A helical minibinder against endoribonuclease YbeY

The starting design is an 88-residue minibinder that lays its first helix across endoribonuclease YbeY, with its second helix making smaller contacts alongside. All structures and binding outcomes here come from prediction, not experiment.

Target sequence: MDLELYDQTTTGAQPEQLQLIRDLIDLAGQTLKLRDDTEVSVTLMNNDAIQKINEQYRGVDRPTDVISFAMHDDDEDDLIVMDPEMAAEMPLNLGDIMISVDKVSEQAAFLNHSEARELGYLVVHGFLHLNGYDHLQPADETEMFTLQRQILDAYGLEK

Starting binder sequence: GELSRRALYALVILQQKIKRAKWRHPDLKVRGVRVEELGDTVTFTVYFEDAEENTLEELLEALERAFRKTGYDVEVRLRNGRIEVKAQ

Predicted structure:
Amino acid sequence: MDLELYDQTTTGAQPEQLQLIRDLIDLAGQTLKLRDDTEVSVTLMNNDAIQKINEQYRGVDRPTDVISFAMHDDDEDDLIVMDPEMAAEMPLNLGDIMISVDKVSEQAAFLNHSEARELGYLVVHGFLHLNGYDHLQPADETEMFTLQRQILDAYGLEK
Amino acid sequence: GELSRRALYALVILQQKIKRAKWRHPDLKVRGVRVEELGDTVTFTVYFEDAEENTLEELLEALERAFRKTGYDVEVRLRNGRIEVKAQ
């Protein structure tokens, strides 16, 4: 995976948190058999920042734990649309995963989980959403959660 | 005329990185893009509305990283609050 990692947190993310994200994105990409040059970004932020994004793009004026923006989402402001030949030559760009580190801490404390376990869960959850997995139907939910567990267990992030 | 394949590739990368930057920085607004052709060289100039310097530096770094990976002769610069992409 070709990861762009952004730290927009007030106090700065810990080095081990950044390394966890890198490792999990690489492992998730391998699990899904994505090409090595597939692009994704992860942005860490606080509740205030993700609340503003959530309001602007989803119409919900409250913080959330994770927001995923898929690159292929339609945007009529695009200057050009890639033709099939150019699309085949370029790396696949999945989009962005935005995570509130405040929600990581809150949810880890509430669930009696480590912050590493909670951060890893949100990263993998957002990554699977960018790859077209969802949990709207029971069968889809089972498939997505099975993959999430597989990836987290393979890395060694247990309950 | 029509843009070269290299210039179109550069424009796609520029568009993708701007789109991602706008998600991370909801106040970032693009005012326009100017395209200049001189011989085989194409220059894209991106104009922003009151963008913060740190935001433009972040975008510049993302563009530099992306163009370095392509192997194309593409230069990117931040000048006077504008991003210039020169494909040769």

Early in helix 1, binder L8, Y9, L11 and V12 rest against a hydrophobic patch made of target I80, M82, M86 and M90. Further along, binder K17, R20 and R24 meet acidic residues on the target's strands, and binder W23 nestles among target Y57, F69, M71, G95 and D96. Each mutant is built from the best design so far, called the template, and compared with it. Mutations always refer to the binder.

The mutant combining L8W, Q16L, K22L and E58L is predicted to bind far worse. In the template's first helix, L8 touches target M86, Q16 touches target M71, and the K22 backbone hydrogen-bonds to target Y57. On helix 2, E58 rests on target Y6. The mutant cannot be placed reliably, and with these bulkier or greasier residues arriving together, none can be singled out.

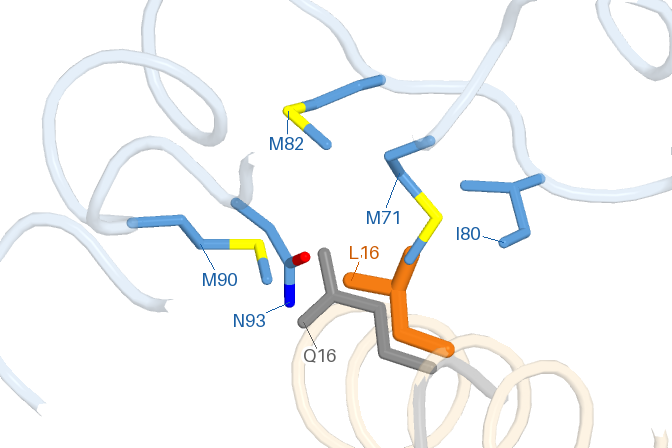
Q16L near target M71, M90 and N93, with the old side chain gray, the new one orange and target residues blue. Only one of the repeated predictions is pictured each time, with dashes for its possible hydrogen bonds; the description keeps to bonds found in a majority of the models.

The K19R mutant's predicted grip is looser than the template's. From helix 1, K19 hydrogen-bonds to the backbone of target M71 and D73. Arginine keeps the charge, but its broad, flat tip may not fit where lysine's compact amine does. That remains an inference, since the mutant has no dependable pose.

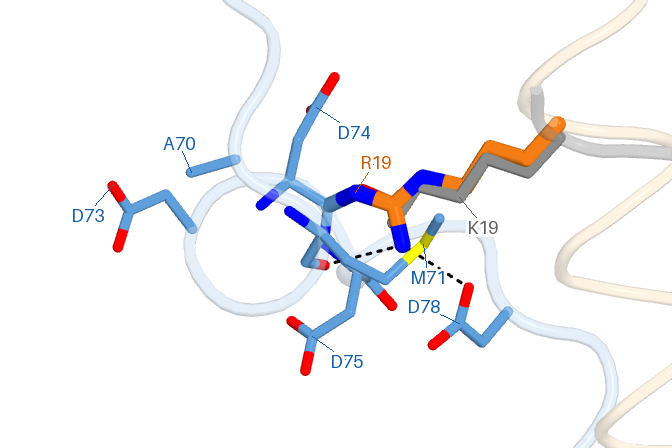
K19R beside target M71, D73, D74 and D78.

If V12P is tested, it is expected to come out far behind the template. V12 sits within helix 1, against target M82 and M90. Proline lacks the amide hydrogen that a helix needs for its backbone bonding, so it probably distorts the main binding element. No convincing complex emerges.

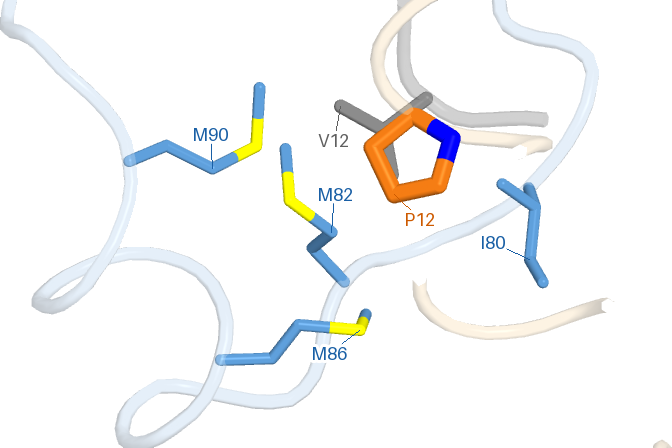
V12P with target I80, M82, M86 and M90.

With I13N, R20N, R24E and P26Q, the binder is predicted to hold the target much less strongly. In the template, I13 grazes target M90, R20 forms salt bridges with target E4 and E39, and R24 pairs with target D96. P26, in the loop after helix 1, leans on target I53. Putting glutamate next to D96 could cause repulsion, but the mutant's position is uncertain and any of the mutations may contribute.

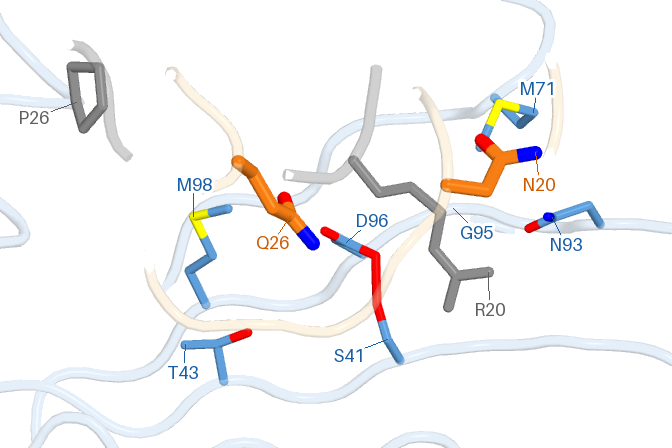
R20N and P26Q, with the mutant overlaid on the template's pose, shown with target S41, T43, N93 and D96.

V33I is predicted to be binding-neutral. V33, on the binder's first strand, touches target L79, whereas the longer isoleucine makes no lasting contact. Binder Q15 also loses its contacts with target D78 and L79, while binder R24 picks up target M98. The contact at position 33 appears dispensable, and the template keeps valine.

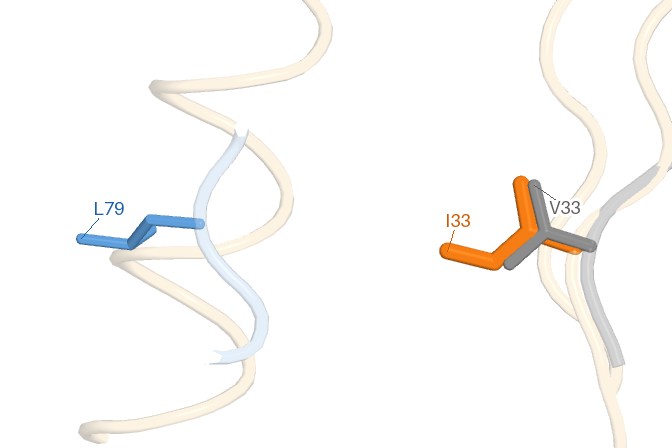
V33I next to target L79.

K22I has little predicted effect on target engagement. Near the end of helix 1, K22 bonds to target Y57 through its backbone. Isoleucine only brushes that tyrosine, and binder R20 gains a hydrogen bond to the backbone of target G95. Lysine's charge seems unnecessary here, but the swap brings no advantage and is not kept.

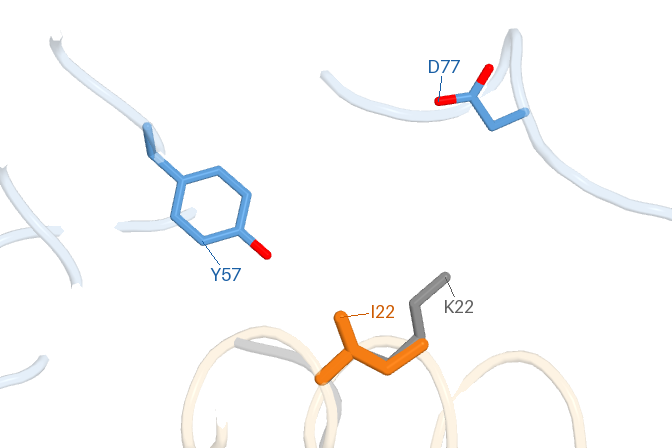
K22I with target Y57 and D77.

The V12F mutant is predicted to bind about as well as the template. Phenylalanine keeps valine's contacts with target M82 and M90 and also reaches target I80. Flexible methionines may make room for the ring, yet the extra contact earns no predicted benefit, so valine stays.

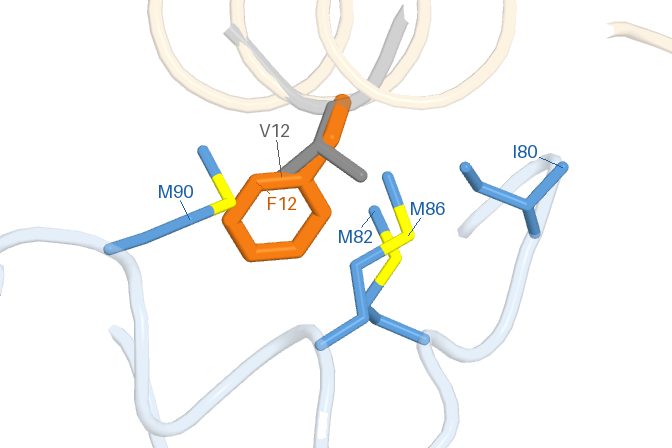
V12F among target I80, M82, M86 and M90.

The R65N mutant's modelled grip is no tighter or looser than before. The shorter, neutral asparagine gives up the salt bridge from helix 2 to target D2. Elsewhere, binder Q16 and R20 gain hydrogen bonds to target N93, and R20 loses target E39. Either these shifts compensate or the bridge to D2 is worth little. The template is unchanged.

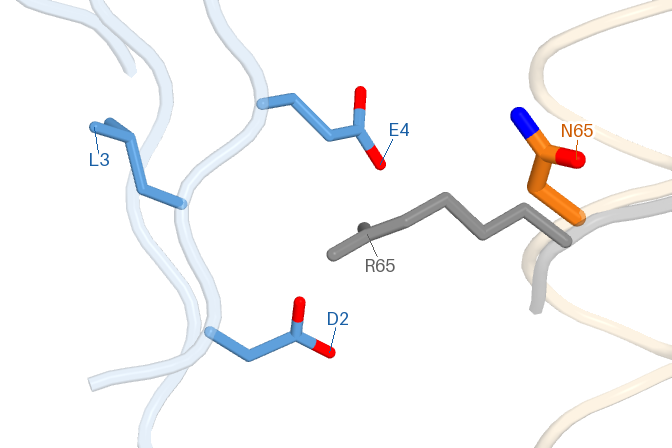
R65N near target D2, L3 and E4.

L11F is expected to come out level with the template. Leucine and phenylalanine both lie against target I80 from helix 1, and the mutant adds a contact between binder R20 and target N93. The ring finds no new partner, suggesting that leucine, which is retained, already supplies enough hydrophobic surface.

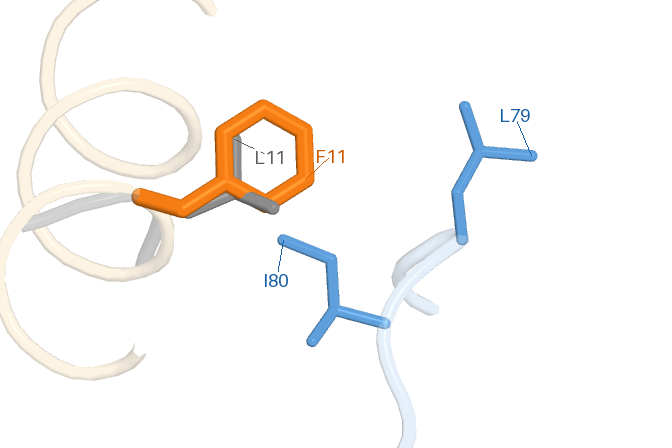
L11F beside target L79 and I80.

With W23Y, the binder is predicted to bind just as strongly. Tyrosine preserves tryptophan's packing on target Y57, F69 and D96, trades target M71 and G95 for M98, and hydrogen-bonds to target D74. Neighbors adjust too, with binder K22 losing its bond to target Y57. The pocket seems to accept either aromatic residue, and tryptophan remains in the template.

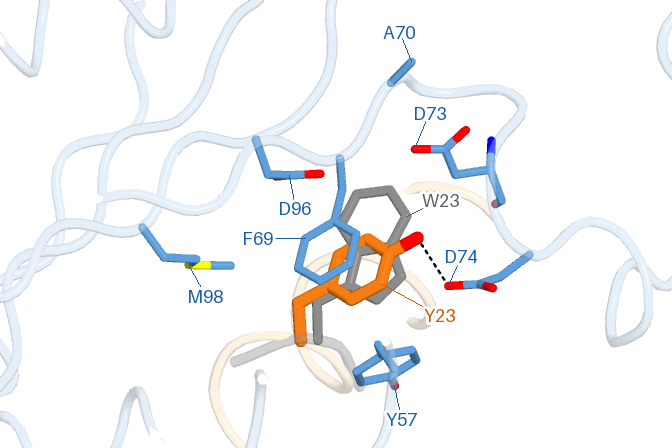
W23Y with target Y57, F69, D74, D96 and M98.

V12I counts as neither a gain nor a loss for predicted binding. Isoleucine extends beyond target M82 and M90 to I80 and M86. As with phenylalanine, touching more of the patch does not improve the outcome, which suggests that valine is sufficient. The mutation is set aside.

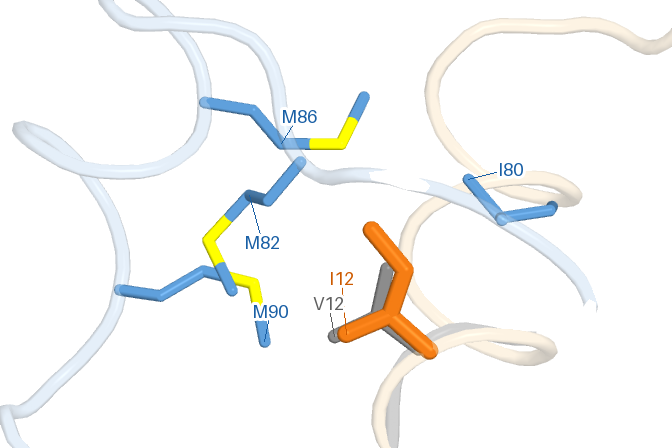
V12I with target I80, M82, M86 and M90.

Y9R improves predicted target engagement. Y9, early in helix 1, lies on target M90. Arginine keeps that contact, adds target M86 and forms a salt bridge with target E89. Its hydrocarbon stem and charged tip plausibly suit a place where a greasy patch meets an acidic rim. Binder Q16 and R20 also gain hydrogen bonds to target N93, while R20 lets go of target E39. This mutant becomes the template.

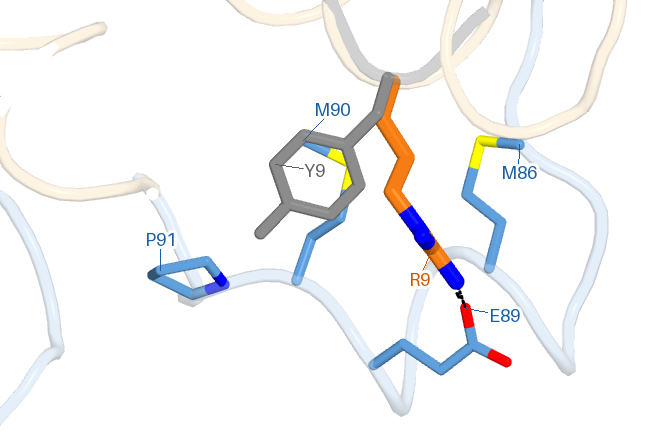
Y9R near target M86, E89 and M90.

The mutant carrying R9Y, K17R, R20H and W23E is predicted to bind worse. It undoes the arginine that pairs with target E89, alters the lysine facing target E4 and E39, and shortens the side chain bonding to target S41 and N93. It also replaces the ring between target Y57 and F69 with an acid close to target D96. That looks chemically unfavorable, but the complex is too uncertain to inspect and the blame cannot be divided.

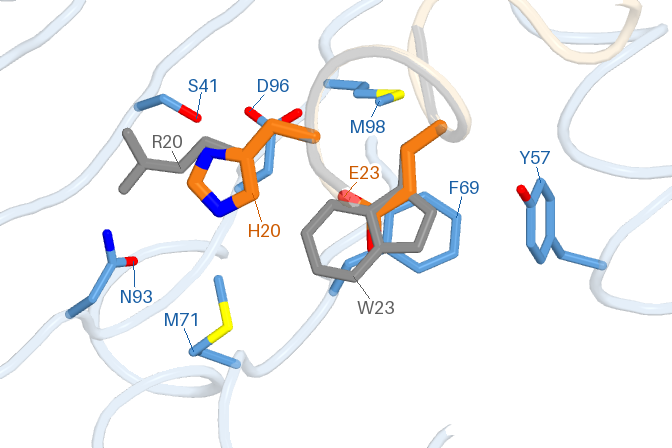
W23E and R20H with target S41, Y57, F69, M71 and D96.

The K22Y mutant's computed grip is looser than the template's. The template's bond to target Y57 uses the backbone at this position, which tyrosine could also offer, and no trustworthy pose shows what changes. Because isoleucine is tolerated here, the bulk of the ring is a likelier cause than the lost charge.

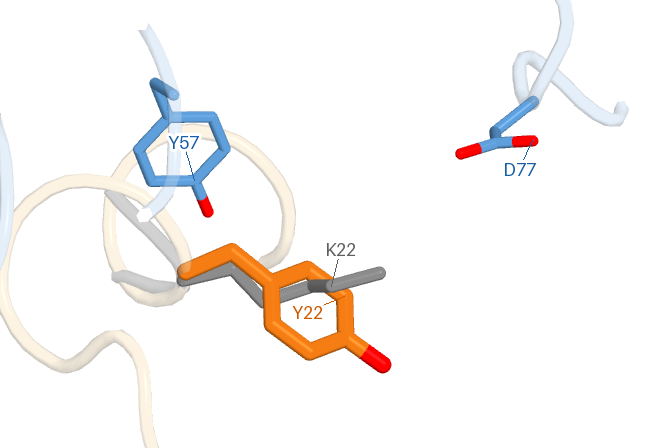
K22Y with target Y57 and D77.

If R20Q is tested, it is expected to come out far ahead of the template. In helix 1, R20 forms a salt bridge with target E4 and contacts target V40, S41, M71, N93 and G95. Glutamine keeps M71 and the hydrogen bond to N93, and now packs against and hydrogen-bonds to target D96. Binder R24 pairs with D96 and binder R65 with E4, although the bridges from binder R9 to target E89 and from binder K17 to target E39 disappear.

A shorter, neutral amide may fit this spot more comfortably while leaving nearby acids to other arginines. Asparagine and histidine appear here only alongside other mutations, so they cannot show whether shortening alone helps. R20Q joins Y9R in the template.

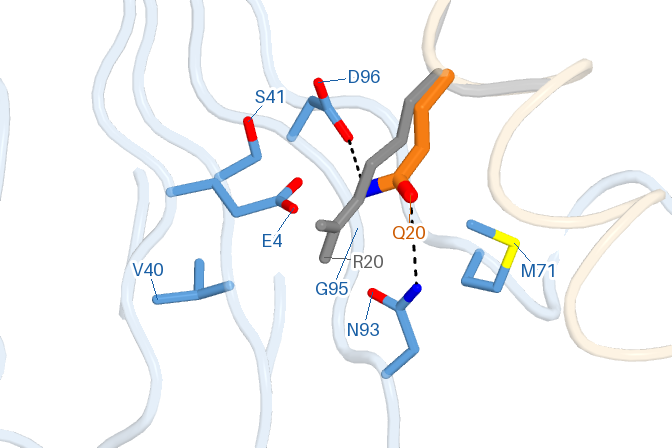
R20Q among target E4, S41, M71, N93 and D96.

With R65A, the binder is predicted to bind as strongly as before. Alanine removes the salt bridge from helix 2 to target E4, while binder R9 regains target E89 and binder K19 and W23 pick up target D74. Together with R65N, this suggests that position 65 carries little of the interface. The template keeps arginine.

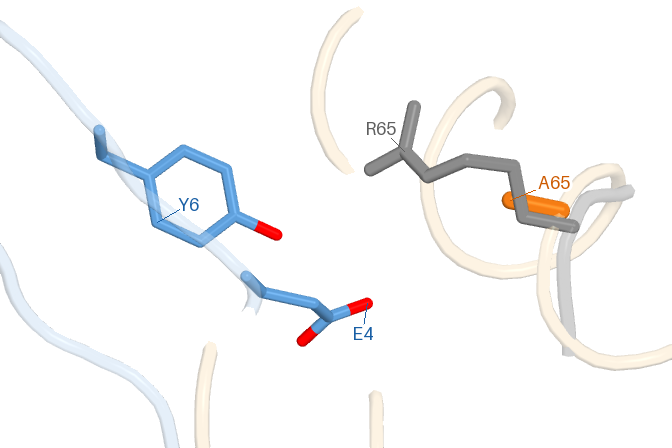
R65A near target E4 and Y6.

The combination of Q15N, Q16W, K17Q and W23F is a large loss for predicted binding. Along helix 1, the shorter N15 still bonds to the backbone of target L79 but no longer to I80. W16 spreads over target M71, M90 and N93 but sacrifices the hydrogen bond to N93, and Q17 loses the bridge to target E4. F23 stays on target Y57 and F69 and meets D74, but leaves M71 and D96. Binder R24 loses D96 as well. The added packing apparently cannot replace the lost polar contacts, though no mutation is isolated.

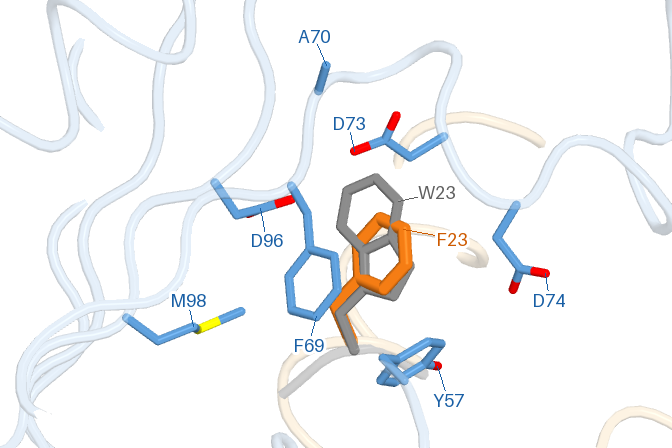
W23F with target Y57, F69, D74 and D96.

Together, L8R, K17R, E52P and E75T improve predicted engagement. On helix 1, R8 touches target I80 and M86 just as leucine does, R17 pairs with target E39 instead of E4, and binder R9 recovers its bridge to target E89. Binder positions 52, in a loop, and 75, on strand 3, make no persistent contact before or after. The set makes the binder more positive, which may suit this acidic surface, but the credit belongs to the group. All four mutations are carried forward.

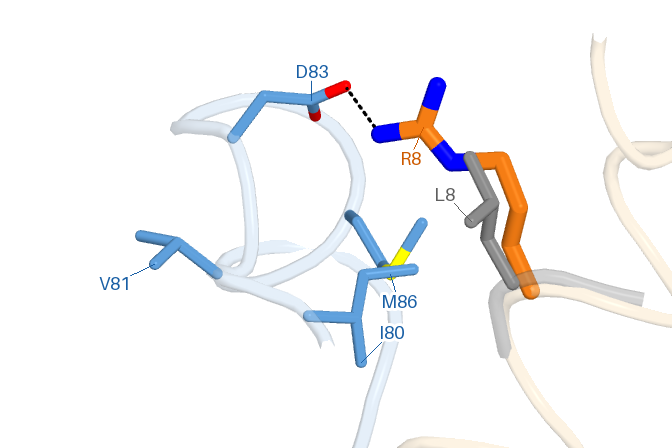
L8R near target I80, V81, D83 and M86.

That mutant is the best design overall. It differs from the start by L8R, Y9R, K17R, R20Q, E52P and E75T, is predicted to bind far better, and has a confidently modelled interface.

Final binder sequence: GELSRRARRALVILQQRIKQAKWRHPDLKVRGVRVEELGDTVTFTVYFEDAPENTLEELLEALERAFRKTGYDVTVRLRNGRIEVKAQ

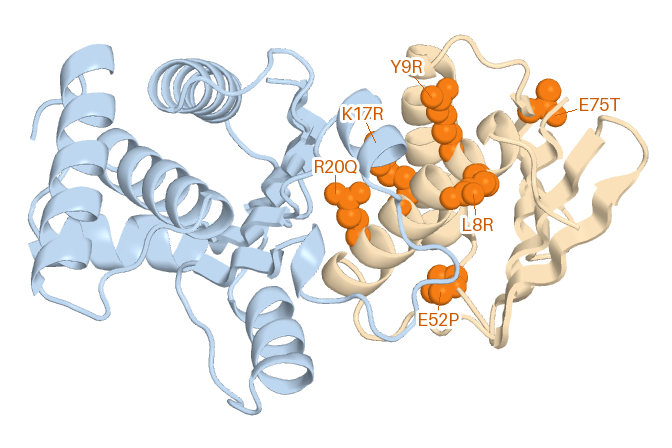
The final complex, with the target pale blue, the binder pale orange and side chains that differ from the start as orange spheres.

Against YbeY, the predictions favor an unbroken first helix that matches each part of the surface it crosses. Binder positions 11 and 12 suit hydrophobic residues against target I80, M82 and M90, with no benefit from enlarging leucine and valine. At the edge of that patch, arginine is favored at binder position 9, where it can cover methionines and reach target E89, and it is accommodated at position 8.

Further along the binder, the clearest preference is glutamine at position 20, hydrogen-bonding to target S41, N93 and D96. Lysine is preferred over arginine at 19, and tryptophan or tyrosine serves at 23, against target Y57 and F69. The best design also keeps glutamines at 15 and 16 and has arginines at 17 and 24 facing target E39 and D96, though these positions change only in groups. Binder positions 33 and 65 appear to matter less.

The predictions argue against proline at binder position 12 and tyrosine at 22, and, more tentatively, against acids at 23 and 24 near target D96. They favor side chains whose shape and polarity fit their partners over those that merely touch more of the target.